# Substitutions in a minibinder against Arabidopsis Nudix hydrolase 19

A histidine, the only one at the binding site, lay on a strand beside a stretch of largely hydrophobic surface. The target was the Nudix hydrolase domain of chloroplastic Nudix hydrolase 19 from Arabidopsis thaliana, and an 89-residue minibinder was modelled against it. All structures and effects on binding were estimates from computation, and none was measured.

Target sequence: PRVDPVVIMLVIDRENDRALLSRQSRYVPRMWSCLAGFIEPGESLEEAVRRETWEETGIEVGDVVYHSSQPWPVGPSSMPCQLMLGFFAFAKTLDINVDKEELEDAQWHSREEVKKALAVAEYRKAQRTAA

Starting binder sequence: NSIEEVEKLLKENPDAGQIAYSMYMLSVYLAPKDSGLYEPPSDEKIKKDMKEILKEAKKEADEDEDVAMNYLMLKLAYENKFGEDDDDQ

Here is the predicted structure of the unmutated complex.
Amino acid sequence: PRVDPVVIMLVIDRENDRALLSRQSRYVPRMWSCLAGFIEPGESLEEAVRRETWEETGIEVGDVVYHSSQPWPVGPSSMPCQLMLGFFAFAKTLDINVDKEELEDAQWHSREEVKKALAVAEYRKAQRTAA
Amino acid sequence: NSIEEVEKLLKENPDAGQIAYSMYMLSVYLAPKDSGLYEPPSDEKIKKDMKEILKEAKKEADEDEDVAMNYLMLKLAYENKFGEDDDDQ
Repeated sequence: PRVDPVVIMLVIDRENDRALLSRQSRYVPRMWSCLAGFIEPGESLEEAVRRETWEETGIEVGDVVYHSSQPWPVGPSSMPCQLMLGFFAFAKTLDINVDKEELEDAQWHSREEVKKALAVAEYRKAQRTAA
Repeated sequence: NSIEEVEKLLKENPDAGQIAYSMYMLSVYLAPKDSGLYEPPSDEKIKKDMKEILKEAKKEADEDEDVAMNYLMLKLAYENKFGEDDDDQ
């Protein structure tokens, strides 16, 4: 395929002003990032956002709001191309149940913790031990 | 590890785009006030906020490989959306 659509969702706990970030260890140093997943045949983008969020974290999502898209890589490349489709997704439930087959970890981050995650000072944010 | 070596590895990593875009989305999240379900921030606000974070991260990137990684990821996210900065003064 020329372009692989990927939903990227920042799941928000609106009432407590927290964002759900996940960590995957295999490829990149243990960075916190948005949840992401490929679209399944027959799915709308919003359905994929809800399904991926539920499967990976157990969080039910209510409102889903599209923000923007971003191709990668940008410009000529021999690498496979993705079209990343970014969403804000507003949580209806808050109890996280991480699917360890998919994710190393997922945690709610306060707005201040998100600021730290962008600056990368916090690869070592207090990790769950013996989860 | 030099910043150049890390940058080259990131540009060759097929998953780097997803992480860079995640950092862009976090920057968007941080830009608006905490009111409402969705308040689209201006591109100028997002750009300014990302530049401030990049400047702070760059100061530490030479001394800490983990800071260098996030700096480069955010730089890629910034350039994907806004291009490289020019001084048009």

The binder's second helix ran across the target's strands, meeting that histidine, His67, while its fourth helix made further contacts nearby. Each variant was built on, and compared with, the best design so far.

## Tyr21Phe

Tyr21Phe on the binder raised predicted binding over the starting design. This second-helix tyrosine had rested against target Ile8, Gln70, Met84 and Gly86, with hydrogen bonds to Ser68 and the Gly86 backbone. Phenylalanine gave up those bonds, kept the packing and added target Ser69. The hydroxyl's bonds may not have repaid the cost of burying it. The substitution was carried forward.

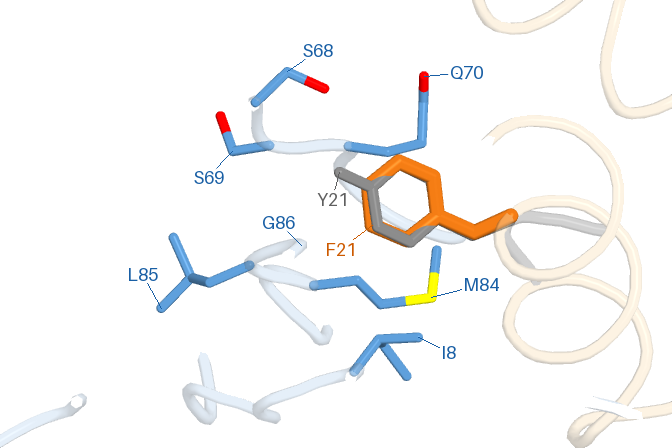
Binder Tyr21Phe near target Ile8, Ser68, Gln70 and Met84, with the old side chain gray, the new one orange and target residues blue. Each close-up shows one of several predicted models, with close polar atoms joined by dashes; the text follows the consensus of the predictions, so the two can differ.

## Tyr29Trp

With Tyr29Trp engineered into the binder, the target was predicted to find it a looser partner. The second-helix tyrosine had lain against target Leu10, Ile12, Ala19, Arg111 and Val114 and hydrogen-bonded to the side chain and backbone of Asp17. Tryptophan touched more residues but lost the Asp17 bonds, which suggested that a hydroxyl was useful here.

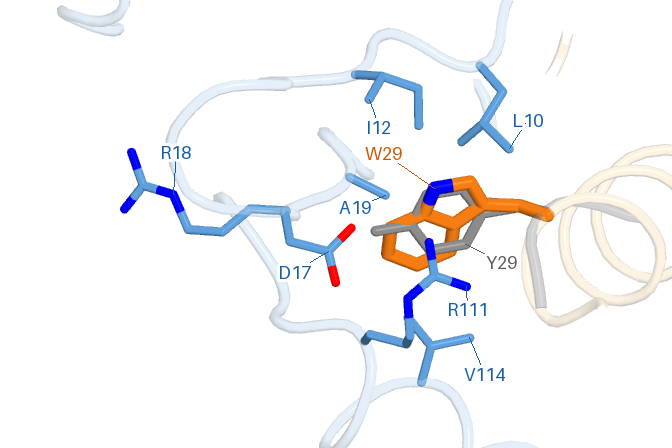
Binder Tyr29Trp near target Leu10, Ile12, Asp17 and Arg111.

## Phe21Trp

The binder with Phe21Trp underperformed the best design so far in predicted binding. Tryptophan retained target Ile8, Gln70 and Met84 but lost Ser69 and Gly86, and binder Lys81 lost its hydrogen bonds to target Ser68 and Ser69. The larger ring probably could not seat as closely against the strands.

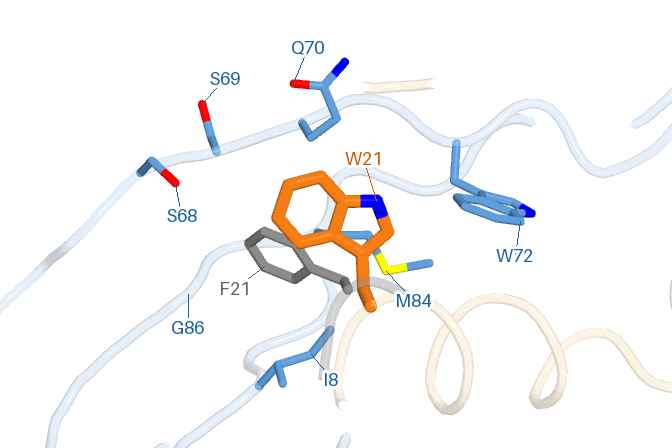
Binder Phe21Trp near target Ile8, Ser69, Met84 and Gly86.

## Phe21Arg, Leu37Ile and Pro40Leu

Phe21Arg, Leu37Ile and Pro40Leu together sent predicted binding sharply down. Arginine hydrogen-bonded to target Ser68 but no longer lay against Ser69 or Gly86. In the loop after the binder's second helix, Ile37 lost target Phe88, while Leu40 touched His67 as proline had. A charge in the largely nonpolar pocket was a plausible cause, although it was not tested alone.

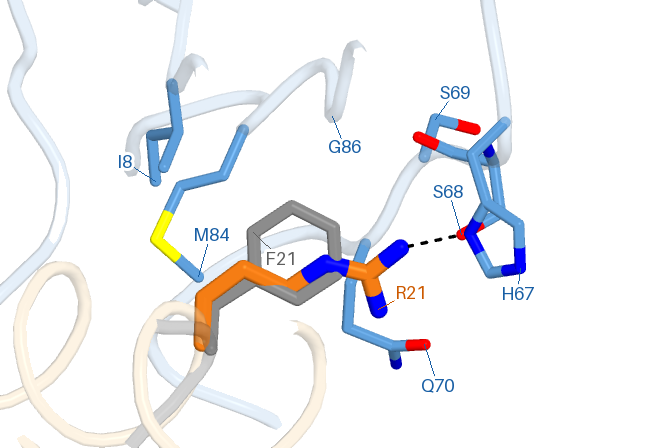
Binder Phe21Arg near target Ile8, Ser68, Gln70 and Met84.

## Leu26Tyr, Leu74Phe and Asn80Leu

Given Leu26Tyr, Leu74Phe and Asn80Leu, the binder was expected to be an essentially unchanged partner. Tyr26, on the second helix, kept leucine's contacts with target Leu10, Leu21, Val114 and Leu118 and added backbone hydrogen bonds to Trp32, Ser33 and Cys34. On the fourth helix, Phe74 settled against target Leu118, and Leu80 reached Trp72 and Val74. The added contacts brought no net gain, and the set was dropped.

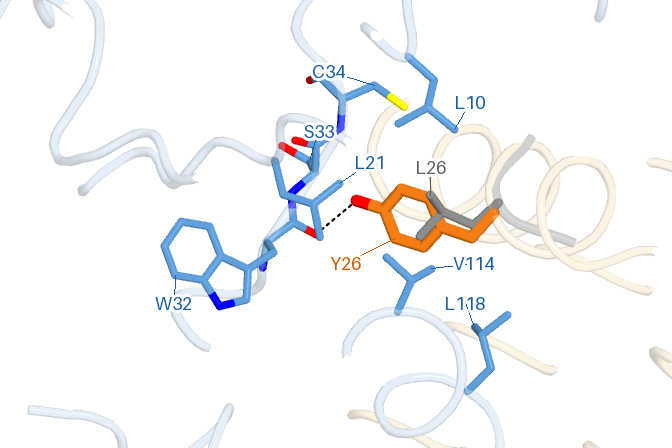
Binder Leu26Tyr near target Leu21, Trp32, Ser33, Cys34 and Leu118.

## Lys81Leu

The binder with Lys81Leu fell short of the best design so far in modelled binding. This fourth-helix lysine had hydrogen-bonded to target Ser68 and the Ser69 backbone, whereas leucine kept only the contact with Gln70. The polar strand edge apparently preferred a long hydrogen-bond donor.

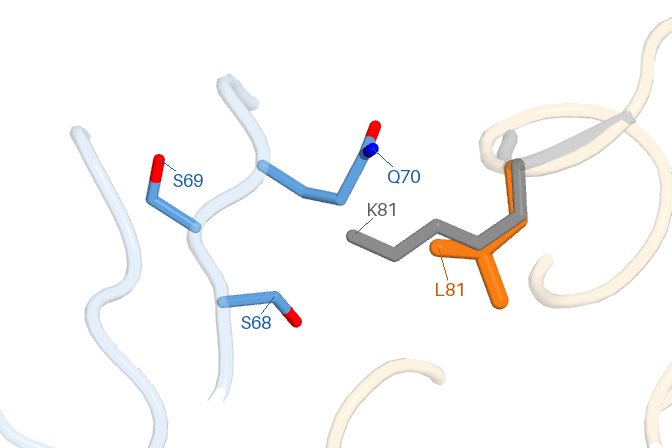
Binder Lys81Leu near target Ser68, Ser69 and Gln70.

## Phe21Val, Met25Asn and Leu26His

Phe21Val, Met25Asn and Leu26His on the binder lowered predicted binding severely. The variant could not be placed reliably on the target, so its contacts were unknown. Met25 had covered target His67, Gly86, Phe87 and Phe88, between the patches held by binder Phe21 and Leu26. Making these residues smaller or more polar at once probably undermined the hydrophobic core of the interface.

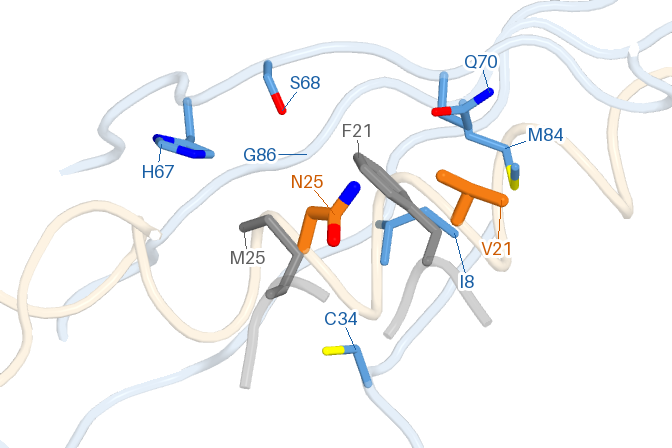
Binder Phe21Val and Met25Asn, laid onto the earlier design's pose, near target Ile8, His67, Met84 and Gly86.

## Asp66Glu

With Asp66Glu introduced, the target was predicted to hold the binder about as tightly as before. Both acids formed a salt bridge from the fourth helix to target Arg124, although glutamate lost aspartate's packing against it. The flexible arginine seemed to accommodate either length, and aspartate was retained.

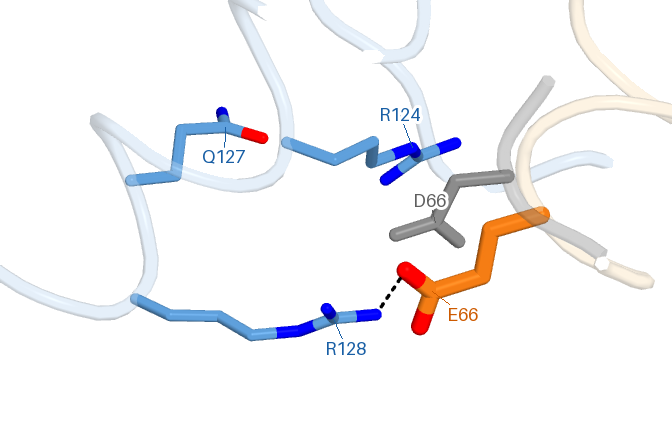
Binder Asp66Glu near target Arg124, Gln127 and Arg128.

## Gly36Ser

The binder with Gly36Ser was predicted to outbind the best design so far. Neither residue made a persistent target contact in this comparison, so contacts did not explain the gain. Serine may have restrained the loop, being less flexible than glycine. The substitution was carried forward.

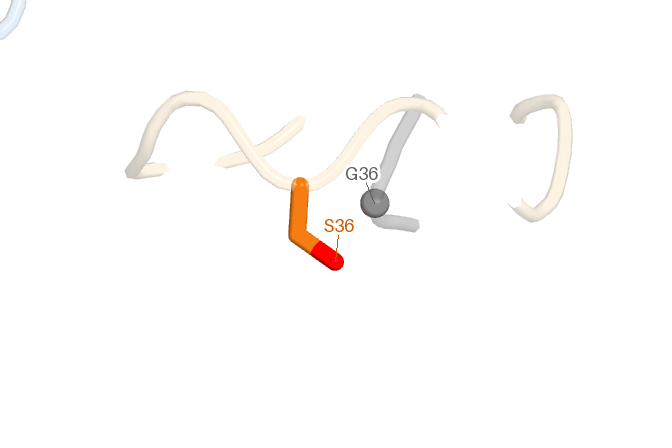
Binder Gly36Ser, with no target residue close enough to be drawn.

## Met23Phe, Leu26Ile and Ser35Gly

Met23Phe, Leu26Ile and Ser35Gly on the binder left predicted binding flat. On the second helix, Phe23 kept target Leu118 but lost Met31, and Ile26 lost Leu10 and Val114. In the loop, Gly35 gave up serine's hydrogen bond to target Asp17. Binder Met69 picked up target Met31, perhaps in partial compensation. The set was not kept.

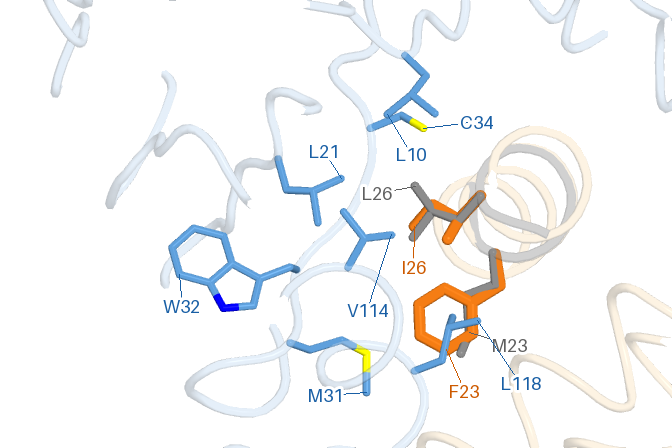
Binder Leu26Ile and Met23Phe near target Leu10, Leu21, Met31 and Leu118.

## Leu26Met, Ile53Thr and Asn70Pro

Engineered with Leu26Met, Ile53Thr and Asn70Pro, the binder was expected to be neither a tighter nor a looser partner. Met26 kept leucine's contacts except target Leu10, and Thr53, on the third helix, lost Leu118. Pro70, on the fourth, traded target Met31 and a hydrogen bond to the Ala117 backbone for Tyr123. A new salt bridge between binder Asp64 and target Arg124 may have offset these losses. The set was discarded.

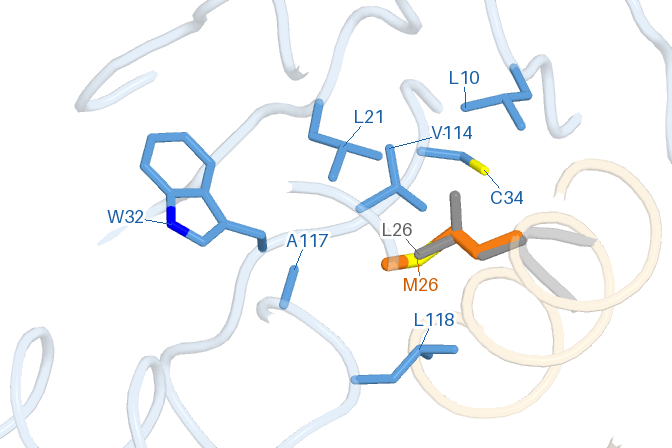
Binder Leu26Met near target Leu10, Leu21, Val114 and Leu118.

## Ala16Arg, Pro32Ser and Pro40Phe

The binder with Ala16Arg, Pro32Ser and Pro40Phe surpassed the best design so far in predicted binding. Arg16, on the second helix, reached target Trp72, which alanine had not. In the loop, Ser32 preserved the backbone hydrogen bond to target Arg111, and Phe40 lay against Val65, His67 and Phe88, where proline had only grazed His67. Both new contacts with aromatic surfaces were chemically reasonable, but no substitution could be credited individually. All three were carried forward.

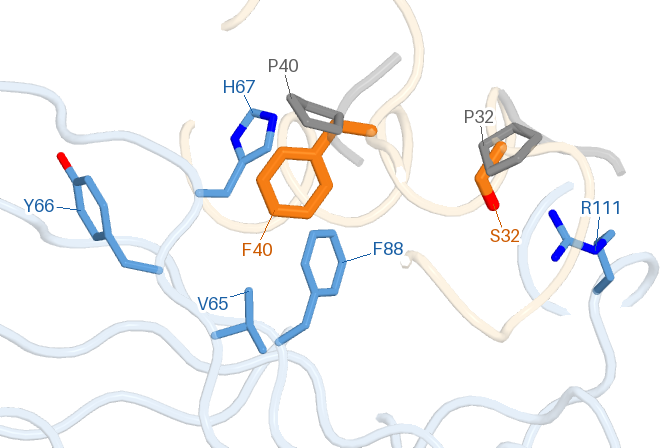
Binder Pro40Phe and Pro32Ser near target Val65, His67, Phe88 and Arg111.

## Met69Arg

Met69Arg on the binder made little difference to computed binding. Methionine on the fourth helix had only brushed target Pro29, while arginine lay against both Pro29 and Met31. This loop contact, which offered the charge no partner, seemed to add little, and methionine stayed.

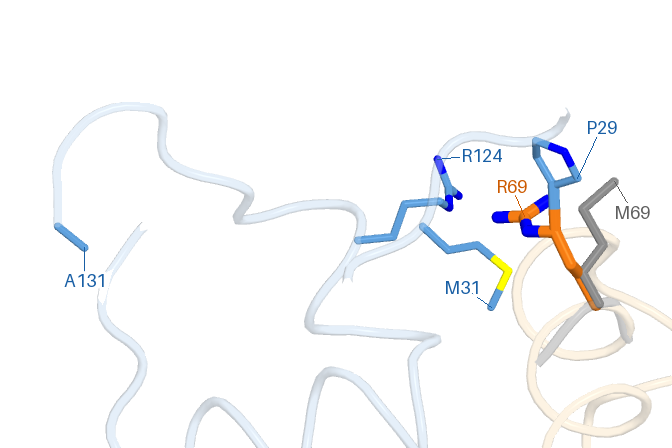
Binder Met69Arg near target Pro29 and Met31.

## Leu26Ile

With Leu26Ile alone, the target was predicted to find the binder an unchanged partner. Isoleucine kept target Leu10, Leu21 and Leu118 and exchanged Val114 for Cys34. The patch appeared to accept several hydrophobic shapes, and leucine was retained.

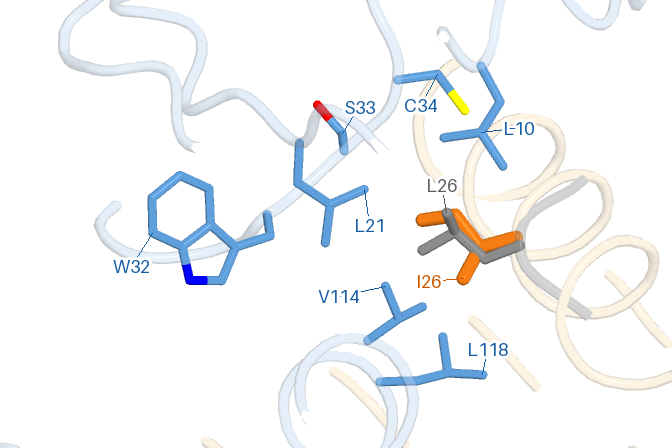
Binder Leu26Ile near target Leu10, Leu21, Cys34, Val114 and Leu118.

## Ser27Leu, Asp66Glu and Leu76Phe

The binder with Ser27Leu, Asp66Glu and Leu76Phe trailed the best design so far in predicted binding. Leu27, on the second helix, pressed against target Leu118, which serine had scarcely reached. Glu66 stayed marginal, and Phe76 met target Trp72 as leucine had. Meanwhile, binder Tyr29, Ile53 and Asn70 lost contacts with target Val114, Leu118 and Ala117, respectively. Since Asp66Glu had been neutral earlier, crowding by one or both of the other substitutions seemed more likely.

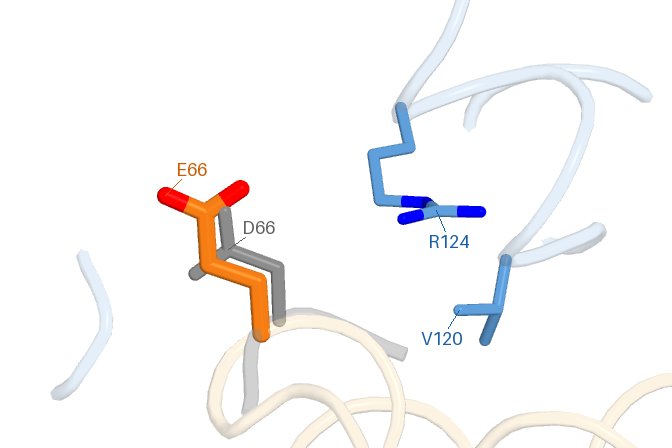
Binder Asp66Glu near target Val120 and Arg124.

## Asn80Met

Asn80Met on the binder kept modelled binding level. Methionine preserved the contact with target Gln70 and added Trp72. As with the earlier leucine here, extra nonpolar contact gave no evident benefit, and asparagine stayed.

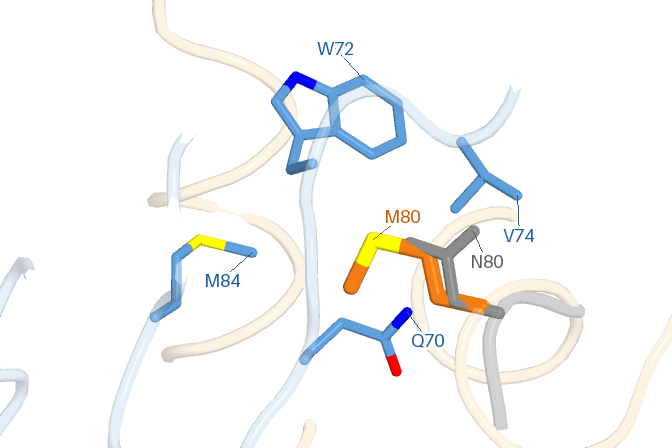
Binder Asn80Met near target Gln70 and Trp72.

## Ser35Gly

With Ser35Gly built in, the binder was expected to hold the target about equally well. Serine had hydrogen-bonded to the target Arg14 backbone and touched Asp17. Glycine bonded to Asp17 through its backbone, and binder Leu30 and Asp34 gained backbone bonds to target Arg111. The loop apparently had comparable alternative arrangements, and serine was kept.

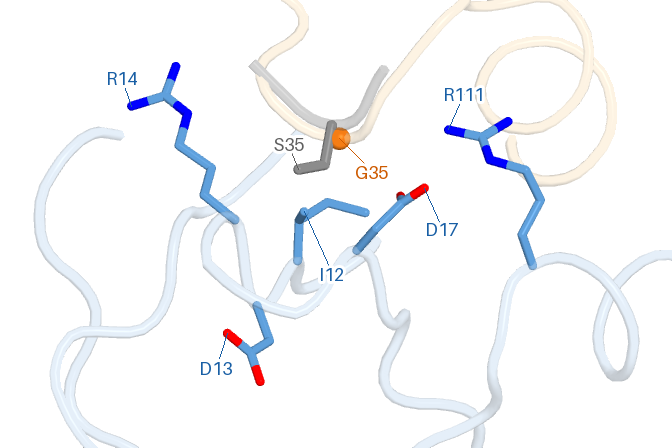
Binder Ser35Gly near target Arg14, Asp17 and Arg111.

## Asp15Asn

The binder with Asp15Asn matched the best design so far in predicted binding. Asparagine, early in the second helix, remained against target Tyr27 but lost the salt bridge to Arg26. That ion pair evidently contributed little, perhaps because water competed for it. Aspartate was retained.

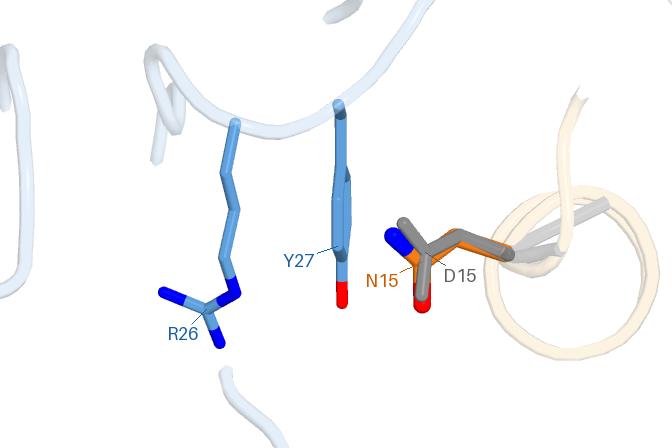
Binder Asp15Asn near target Arg26 and Tyr27.

## Asp15Asn, Leu26Ile and Asn80Met

Asp15Asn, Leu26Ile and Asn80Met combined left predicted binding about the same. Asn15 again lost the salt bridge to target Arg26, Ile26 exchanged Val114 for Ser33 and Cys34, and Met80 added Trp72. These individually neutral substitutions did not sum to a gain and were not adopted.

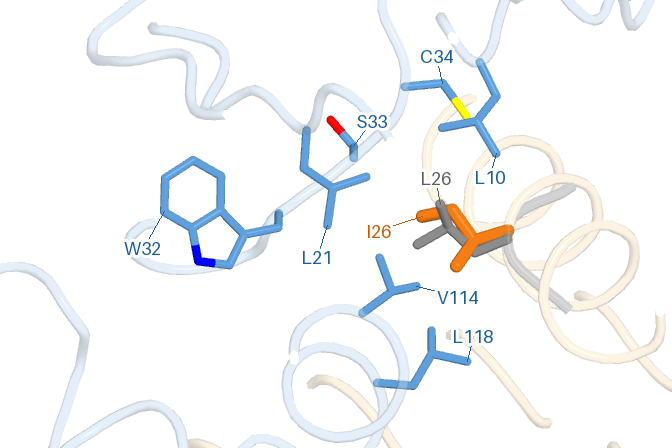
Binder Leu26Ile near target Leu10, Leu21, Ser33, Cys34 and Leu118.

## The resulting design and the target's preferences

The best design overall carried Ala16Arg, Tyr21Phe, Pro32Ser, Gly36Ser and Pro40Phe. Its interface was modelled with confidence, and its predicted binding was far better than that of the starting design.

Final binder sequence: NSIEEVEKLLKENPDRGQIAFSMYMLSVYLASKDSSLYEFPSDEKIKKDMKEILKEAKKEADEDEDVAMNYLMLKLAYENKFGEDDDDQ

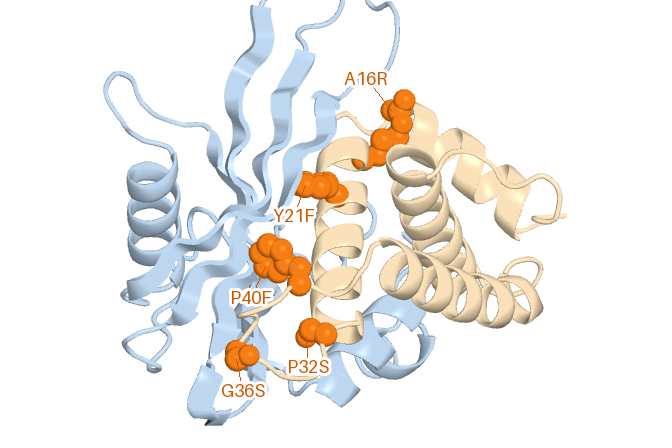
The final complex, with the target pale blue, the binder pale orange and the side chains that differ from the start as orange spheres.

The predictions favored a hydrophobic face on the binder's second helix. Position 21 did best with phenylalanine against target Ile8, Met84 and Gly86. Met25 covered target His67 and Phe88, and position 26 tolerated leucine, isoleucine or, in combination, methionine or tyrosine near target Leu21 and Leu118. Hydrogen bonding appeared to matter at binder Tyr29, facing target Asp17, and binder Lys81, facing the target Ser69 backbone.

The predictions also favored serine at binder position 36 and, as a group, Arg16 against target Trp72, Ser32 beside Arg111 and Phe40 over Val65, His67 and Phe88. Binder positions 15, 35, 66, 69 and 80 were indifferent to the single substitutions tried. The changes to avoid were tryptophan at 21 or 29, leucine at 81, and combinations that put charged, small or polar residues into the core at 21, 25 and 26 or added bulk at both 27 and 76.